# Editing an antibody against an anti-sigma factor antagonist

The target is an anti-sigma factor antagonist from Solirubrobacterales: MSLPPHEPPPFSLEQRRAQDGSRVVTVRGEIDLATAPEVQQALGARQDGETALVLDLLGTSFLDSSGIRVLVEAHRHGAAQGVPFRVAGSRPVRELLETTGVAAHLELVDAPPA

The starting binder is an antibody Fv: VH: QVQLQESGAEVMKPGASVKISCKATGYTFSLDGMEWMKQRPGGGLEYIGEIYPKLGIIYYNEKFKGKATFTADTSSNTAYMQLSSLTSEDSAVYYCARKTDDGIYWGQGTTLTVSS VL: DIELTQSPATLSVTPGDSVSLSCRASQSVNDHLHWYQQKSHEPPRLLIKYATTRVSGIPSRFSGSGSGTDFTLSINSVETEDFGMYFCGQDLLALKTFGGGTKLEIK

Co-folded model of the target and the binder:
């Protein structure tokens, strides 16, 4: 839907359970007004026994304000339920989160667990 | 601890516009948003939308697009909602609410009466 | 839009009774369902966040249960200050919606 010939990679979202019990949600492409609802629903769909939730944005090239809101809400949800929420971001994504002040509220990691 | 103070009650004519303010005091807000709700007589609650002033995020419930306009002044920790082209259907109590990591804190409400 | 249906509309009880209030969502909201109390001439007050988590300062007689589409607010041994309106609200997606409310009144 989102990729005419001169656009970034198509949006995709995948989920897996890591060896440490974390649920890993991996997003590729962009998070914007059109795609943020799918990301938010995936992050909010808790699984029994998950020990943490990790959002893997290493393949995400862009977040707009909709994407940032999704991160803030996932943080609040994890805090309320006692389930750690972590974000793996590339350097540009980390810099965006620092510029907006969101990074101070998030647990940023270098990579998702195996 | 967050405290929210809304502007006072308003009586308006049909077709006018009104601007309701919501000032946050108590502690410095970080990235928390300000939500706006409408409660008509009979008790039903409707979500109008939200603003995150420092993030530049505004979301409107589609039902209220063109009716409500959100702005904010971060230096005074005050959010505003303007309602335009008022009709009797706009008569309600309007709440602002701040969503934080600890919960949601509601203002005292602003009663708007639109009468001919 | 995710529709929330509360039942019963009115619940008449004597102080000391235990009660359950129902909220049903038109589609799954996972645990993103919150309970509010509203007394006459007051703003709503958050009681339970994320279906089951009691907010600090809320008496232990209030508890929440459920997930997905069916949710319950329980009040064990109703006290006189508990009478009023109770709403459920969901915020799974950006469009927040509320139930129509249950009035808890003295019999």
């Amino acid at each position: 839907m989102s990729l005419p010939p001169h656009e970034p990679p198509p949006f995709s979202l995948e989920q897996r359970r890591a060896q440490d019990g974390s649920r890993v949600v991996t997003v590729r492409g962009e998070i914007d007004l059109a795609t943020a609802p799918e990301v938010q629903q995936a992050l909010g769909a808790r699984q029994d026994g998950e020990t943490a939730l990790v959002l893997d944005l290493l393949g995400t090239s862009f977040l707009d304000s909709s994407g940032i809101r999704v991160l803030v809400e996932a943080h609040r949800h994890g805090a309320a339920q006692g389930v750690p929420f972590r974000v793996a971001g590339s350097r540009p994504v980390r810099e965006l989160l620092e510029t907006t002040g969101v990074a101070a509220h998030l647990e940023l990691v270098d990579a998702p667990p195996a | 601890q967050v405290q929210l103070q809304e502007s006072g009650a308003e009586v308006m004519k049909p077709g006018a516009s009104v601007k309701i303010s919501c000032k946050a005091t108590g502690y410095t807000f970080s990235l928390d948003g300000m939500e706006w709700m409408k409660q008509r007589p009979g008790g039903g609650l409707e979500y109008i939308g939200e603003i995150y002033p420092k993030l530049g995020i505004i979301y409107y419930n589609e039902k209220f697009k063109g009716k409500a306009t959100f702005t904010a002044d971060t230096s005074s920790n005050t959010a505003y909602m303007q309602l335009s082209s008022l009709t009797s259907e706009d008569s309600a109590v309007y709440y602002c609410a701040r969503k934080t990591d600890d919960g949601i804190y509601w203002g005292q409400g602003t009663t708007l009466t639109v009468s001919s | 839009d995710i529709e929330l249906t509360q039942s019963p509309a009115t619940l008449s009880v004597t102080p000391g009774d235990s009660v359950s209030l129902s909220c049903r969502a038109s589609q799954s909201v996972n645990d993103h369902l919150h309970w509010y109390q509203q007394k006459s001439h007051e703003p709503p007050r958050l009681l339970i966040k994320y279906a089951t988590t009691r907010v600090s300062g809320i008496p232990s007689r209030f508890s929440g249960s459920g997930s997905g589409t069916d949710f319950t607010l329980s009040i064990n041994s109703v006290e006189t200050e508990d009478f009023g309106m109770y709403f459920c609200g969901q915020d799974l997606l950006a469009l927040k919606t509320f139930g129509g409310g249950t009035k808890l009144e003295i019999k």

The site is mostly helical. The heavy chain meets the target's charged Arg69, Glu73 and Arg76 and a patch around Ile68, Val102 and His105. The light chain covers Gln40 to Arg46 and His77 to Gln81.

Binder residues carry H: (heavy) or L: (light), target residues have no prefix, and numbering is sequential along each chain. All structures and binding outcomes here are computed, not measured.

## H:Gly33Ala and H:Leu55Ile

H:Gly33 in CDR-H1 grazes Arg76, and H:Leu55 in CDR-H2 rests on Ile68. If I introduce alanine and isoleucine respectively, does predicted binding go down? No, it goes up, and this candidate becomes the current lead.

H:Ala33 still only grazes Arg76, which loses its salt bridge to H:Asp32, while H:Ile55 shifts to Val102. Isoleucine may fit that hydrophobic patch better, but either replacement could be responsible.

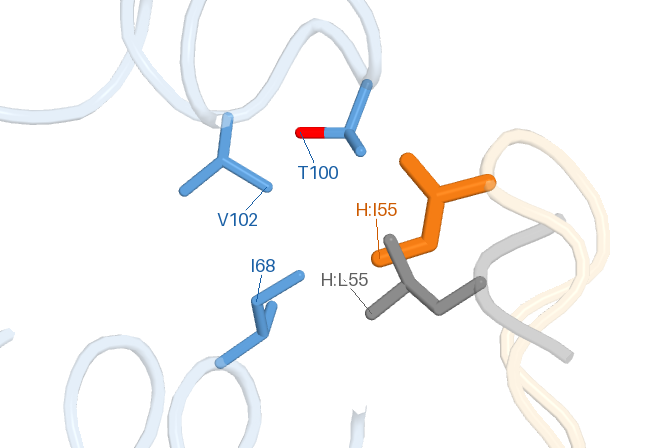
H:Leu55Ile, with the old side chain gray, the new one orange, and target residues Ile68, Thr100 and Val102 blue. In every panel, a dashed line is a polar contact in that particular model; some don't hold up in repeat predictions, and the text doesn't count them.

## H:Tyr52Phe and L:Asn30Tyr

H:Tyr52 leans on Arg69. L:Asn30 in CDR-L1 hydrogen-bonds to the Gln41 backbone and covers Gly44 and Ala45. With phenylalanine and tyrosine in their places, would predicted binding remain the same? Yes, roughly, so the lead stays.

Both rings keep the packing. The Gln41 bond disappears, perhaps offset by L:Leu93 reaching Gln40.

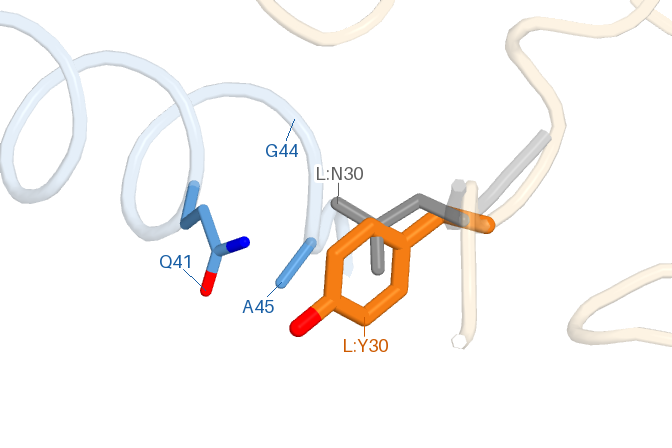
L:Asn30Tyr beside target Gln41, Gly44 and Ala45.

## H:Asp101Tyr and L:Asp31Lys

H:Asp101 in CDR-H3 hydrogen-bonds to His75 and salt-bridges Arg76, while L:Asp31 hydrogen-bonds to His77. How does the tyrosine and lysine candidate stack up against the current lead? Far behind in predicted binding.

H:Tyr101 lies against Ala79 and Ala80, and L:Lys31 makes no lasting contact. Other light-chain residues gain polar bonds, but these apparently cannot make up for removing both aspartates.

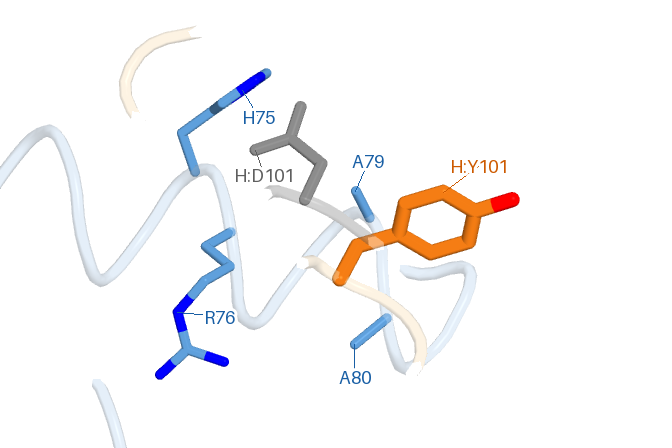
H:Asp101Tyr with target His75, Arg76, Ala79 and Ala80.

## H:Tyr52Phe and L:Tyr50Phe

H:Tyr52 touches Arg69, and L:Tyr50 in CDR-L2 sits against His77 and Ala80. If I make both phenylalanine, does modelled binding go down? Yes, it drops.

The rings keep their partners and H:Phe52 adds Val72, but H:Asp101 loses its Arg76 salt bridge. Since H:Tyr52Phe is tolerated in an earlier pair, suspicion falls on the missing L:Tyr50 hydroxyl.

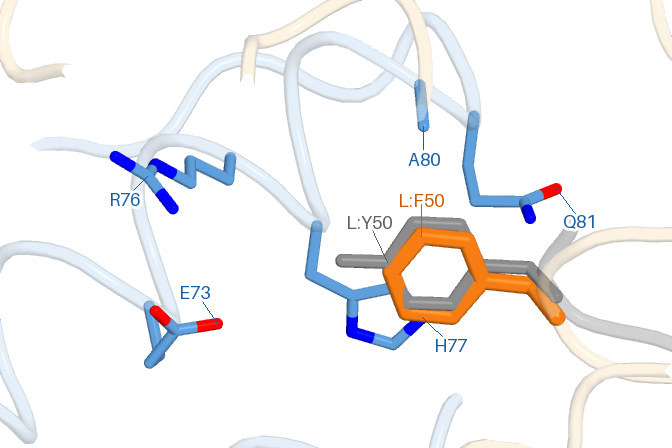
L:Tyr50Phe among target Glu73, Arg76, His77, Ala80 and Gln81.

## H:Leu31Tyr and L:Ser28Tyr

H:Leu31 in CDR-H1 nestles against Val72 and His105, while L:Ser28 brushes Gln41. If tyrosines here were the only differences, would predicted binding remain the same? No, it would fall sharply.

Each tyrosine keeps its predecessor's partners, so the contacts explain little. A large ring may fit poorly beside Val72.

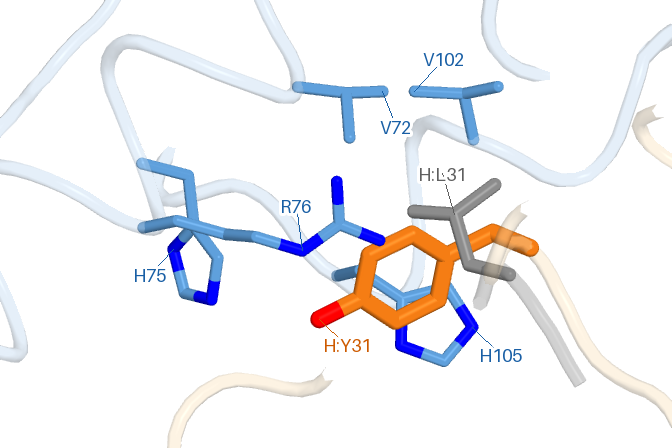
H:Leu31Tyr with target Val72, His75, Arg76, Val102 and His105.

## H:Asp32Glu

H:Asp32 only skims Arg76 in the current lead. How does the longer glutamate compare? Roughly level in predicted binding.

Glutamate also just skims Arg76, so extra reach seems to buy nothing. Elsewhere, H:Asp101 loses its His75 hydrogen bond.

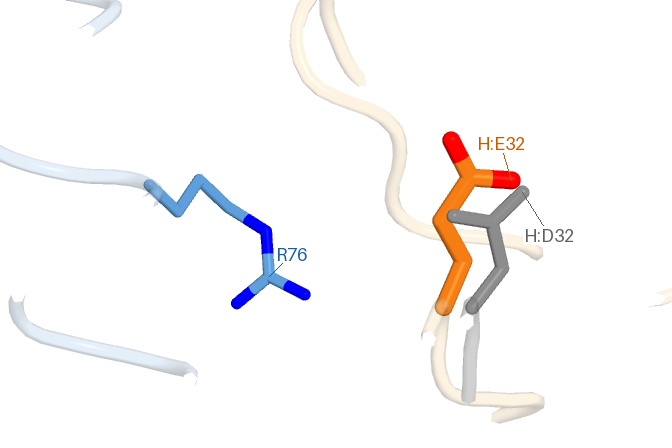
H:Asp32Glu near target Arg76.

## H:Asp32Ala

If I trim that same aspartate beside Arg76 to alanine, does predicted binding go down? No, it holds steady.

Alanine remains marginal to Arg76, and H:Phe29 gains contact with His105. The charge here appears dispensable.

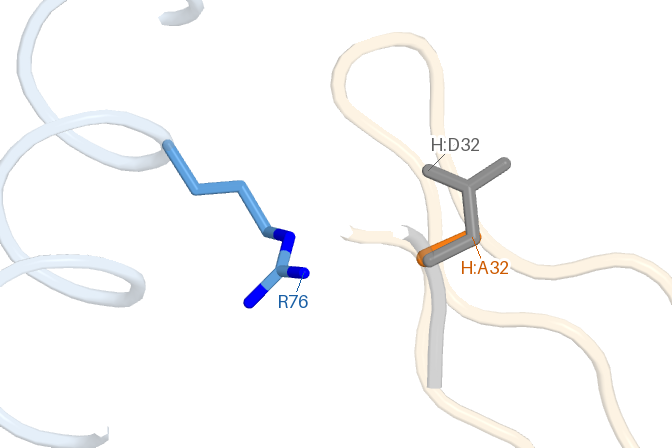
H:Asp32Ala near target Arg76.

## L:His32Lys and L:Leu93Lys

L:His32 lies against Gly44 and His77, and L:Leu93 in CDR-L3 against Pro37. With lysine at both, would computed binding remain the same? No, it would decrease greatly.

L:Lys32 keeps His77 but loses Gly44, and L:Lys93 leaves Pro37 to graze Gln40. Flexible, charged chains may substitute poorly for this packing, though the blame cannot be divided.

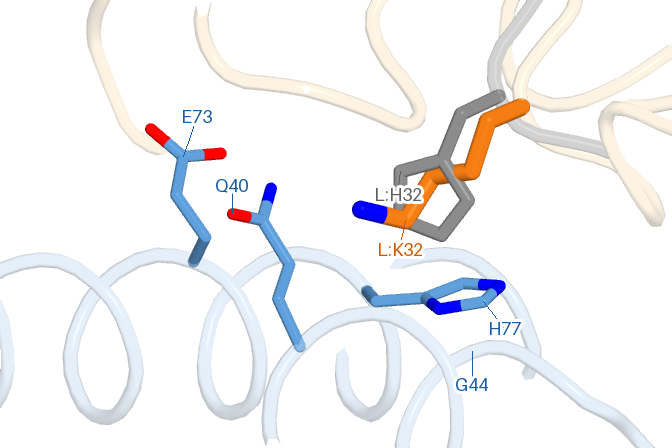
L:His32Lys with target Gln40, Gly44, Glu73 and His77.

## L:Asn30Glu

L:Asn30 bonds to the Gln41 backbone and covers Gly44 and Ala45. How does glutamate stack up against the current lead? Behind it in predicted binding.

L:Glu30 touches Ala45 and bonds to its backbone, abandoning Gln41 and Gly44. That shift may be the cost, along with H:Lys99 approaching the similarly positive Arg69.

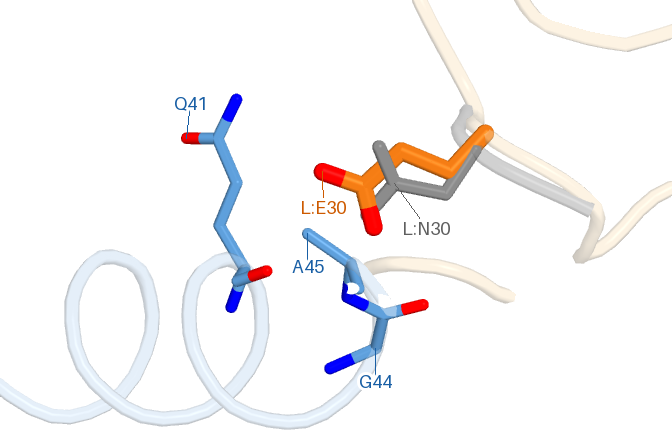
L:Asn30Glu beside target Gln41, Gly44 and Ala45.

## L:His32Tyr

L:His32 contacts Gly44 and His77. If I introduce tyrosine, does predicted binding go down? No, it stays about level.

Tyrosine keeps both partners and adds a hydrogen bond to His77. A flat ring may be what this position needs.

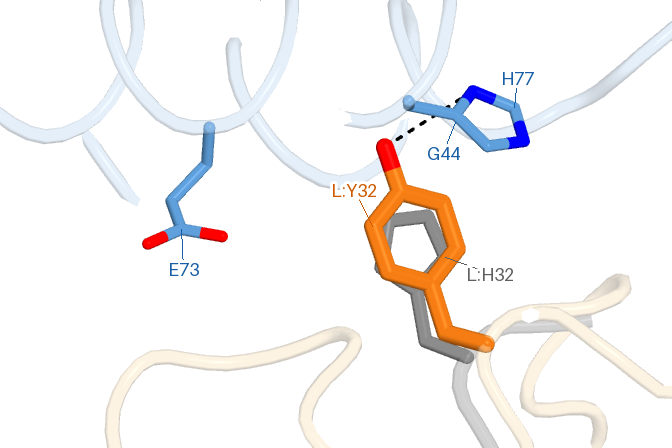
L:His32Tyr with target Gly44, Glu73 and His77.

## H:Leu31Tyr and L:Asp31Asn

H:Leu31 touches Val72 and His105, and L:Asp31 bonds to His77. With tyrosine and asparagine as the only differences, would modelled binding remain the same? No, it would drop steeply.

L:Asn31 hydrogen-bonds to His77 and Gln81, whereas H:Tyr31 loses Val72. H:Leu31Tyr now features in two large losses, making it the likelier cause.

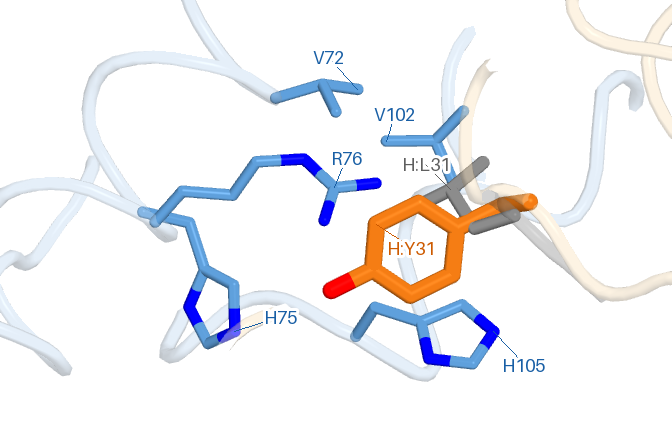
H:Leu31Tyr among target Val72, His75, Arg76, Val102 and His105.

## H:Asp101Ala

H:Asp101 bonds to His75 and pairs with Arg76. How does alanine compare with the current lead? Predicted binding is roughly level.

Alanine settles against Ala79 and Ala80, while L:Leu92 and L:Leu93 gain Gln41 and Gln40. The aspartate's polar bonds may barely repay the cost of shedding water.

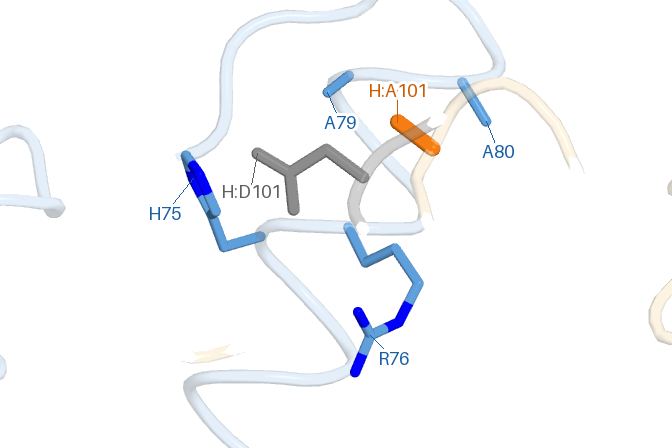
H:Asp101Ala with target His75, Arg76, Ala79 and Ala80.

## H:Asp101Glu and L:Leu93Lys

H:Asp101 engages His75 and Arg76, and L:Leu93 rests on Pro37. If I introduce glutamate and lysine, does predicted binding go down? No, it holds steady.

H:Glu101 keeps the His75 bond without the salt bridge, and L:Lys93 only brushes Pro37 and Gln41. Its tolerance here points to L:His32Lys as the trouble in the double-lysine candidate.

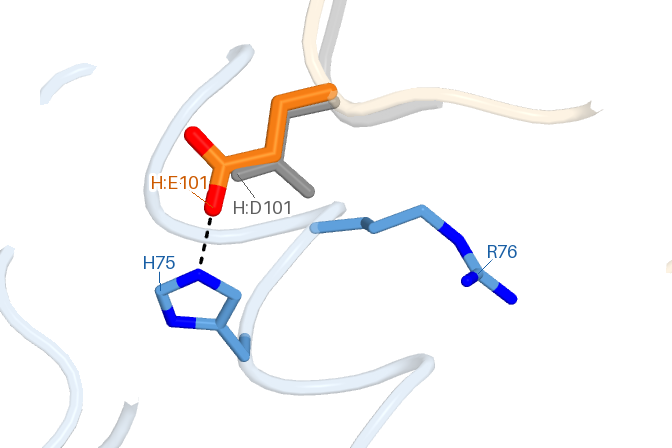
H:Asp101Glu beside target His75 and Arg76.

## H:Asp101Lys

Lysine reverses the charge that pairs H:Asp101 with Arg76. If that were the only difference, would predicted binding remain the same? Yes, approximately.

H:Lys101 trades the polar bonds for contact with Ala79. Such tolerance suggests the earlier H:Asp101Tyr candidate suffers from its L:Asp31Lys, although tyrosine's bulk remains a possibility.

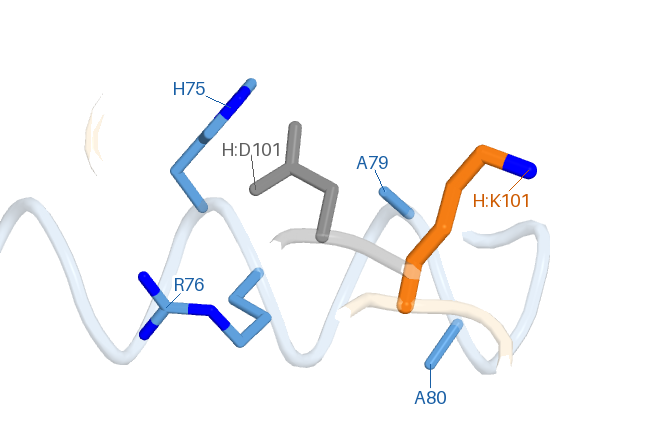
H:Asp101Lys with target His75, Arg76, Ala79 and Ala80.

## H:Leu31Ile

H:Leu31 sits against Val72 and His105. How does its isomer, isoleucine, stack up? About even with the current lead in computed binding.

Isoleucine keeps both and adds Val102, while the H:Asp101 salt bridge and L:His32's Gly44 contact lapse. A medium aliphatic side chain seems to suit this patch.

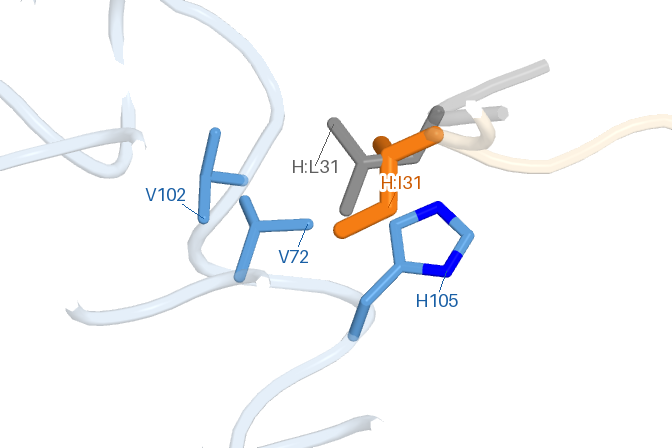
H:Leu31Ile with target Val72, Val102 and His105.

## L:Asn30His

L:Asn30 holds the Gln41 backbone and lies over Gly44 and Ala45. If I introduce histidine, does predicted binding go down? No, it goes up, making this the current lead.

Histidine preserves those contacts and also hydrogen-bonds to the Gln41 side chain. L:Leu92 closes on Gln41, and H:Glu50 on Arg69. The compact polar ring probably helps by covering Gly44 while holding Gln41, a combination neither tyrosine nor glutamate manages.

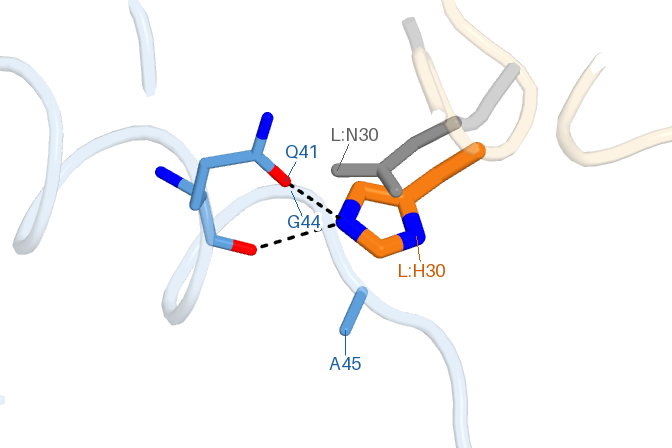
L:Asn30His beside target Gln41, Gly44 and Ala45.

## H:Tyr52Ala and L:Asp31Asn

In the new lead, H:Tyr52 leans on Arg69 and hydrogen-bonds to Glu73, while L:Asp31 bonds to His77 and Gln81. With alanine and asparagine there, would predicted binding remain the same? No, it would increase, and both replacements carry forward.

H:Ala52 has no lasting contact, and L:Asn31 keeps only Gln81. However, L:Tyr50 and the L:Asp91 backbone now bond to His77, L:Gln27 bonds to Gln41, and H:Lys99 moves away from the like-charged Arg76. The interface may settle more comfortably, though neither replacement is tested alone.

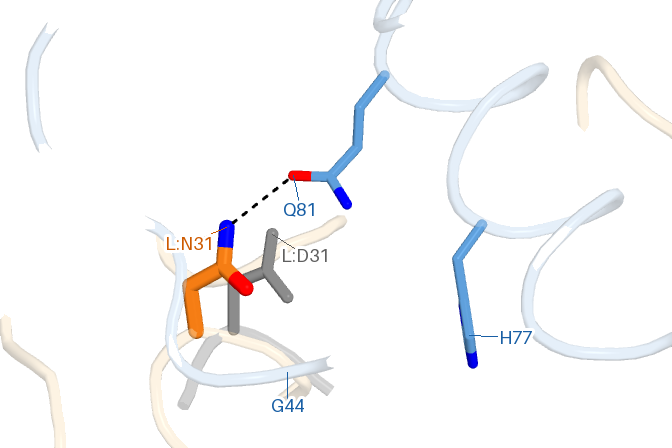
L:Asp31Asn with target Gly44, His77 and Gln81.

## H:Gly56Asp

H:Gly56 in CDR-H2 has no regular partner on the target. How does aspartate compare with the current lead? Roughly level in predicted binding, so the lead stays.

Aspartate finds no partner either, presumably because it sits too far away.

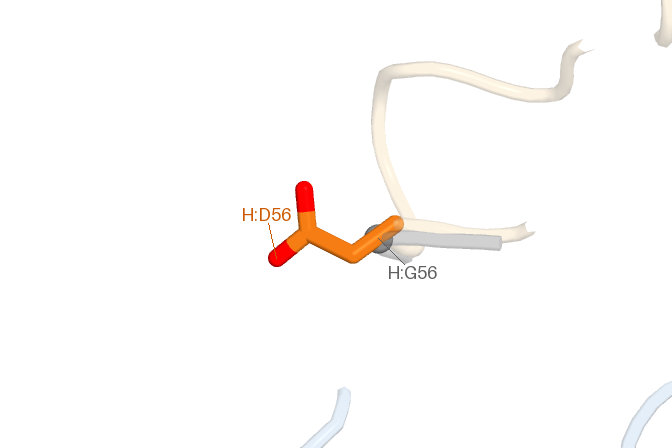
H:Gly56Asp, with no target residue near enough to draw.

## What this target wants from a binder

The best design combines H:Gly33Ala, H:Tyr52Ala, H:Leu55Ile, L:Asn30His and L:Asp31Asn. Its interface is confidently modelled, and it is predicted to bind far better than the start.

Its sequence is: VH: QVQLQESGAEVMKPGASVKISCKATGYTFSLDAMEWMKQRPGGGLEYIGEIAPKIGIIYYNEKFKGKATFTADTSSNTAYMQLSSLTSEDSAVYYCARKTDDGIYWGQGTTLTVSS VL: DIELTQSPATLSVTPGDSVSLSCRASQSVHNHLHWYQQKSHEPPRLLIKYATTRVSGIPSRFSGSGSGTDFTLSINSVETEDFGMYFCGQDLLALKTFGGGTKLEIK

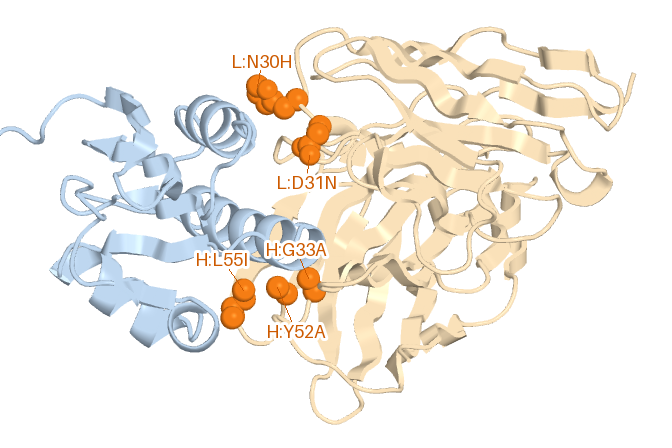
The final complex, with the target pale blue, the binder pale orange, and side chains that differ from the start as orange spheres.

On the light chain, the predictions favor polar rings and hydrogen bonding. Histidine at L:30, gripping Gln41 over Gly44 and Ala45, is the only gain traced to a single replacement. Around His77 and Gln81, they favor asparagine or aspartate at L:31, histidine or tyrosine at L:32, and probably tyrosine at L:50.

On the heavy chain, they favor medium aliphatic side chains: leucine or isoleucine at H:31 against Val72 and His105, with H:Ile55 on Val102 and H:Ile57 on Ile68. H:52 needs no ring. The final model also pairs H:Glu50 with Arg69, and H:Lys99 and L:Lys96 with Glu73, although these three residues, like H:Ile57, are never varied. H:32, H:56 and H:101 tolerate changes of charge without benefit.

The predictions disfavor glutamate at L:30. On the weaker evidence of paired replacements, they also argue against tyrosine at H:31, phenylalanine at L:50, and lysine at L:31 or L:32.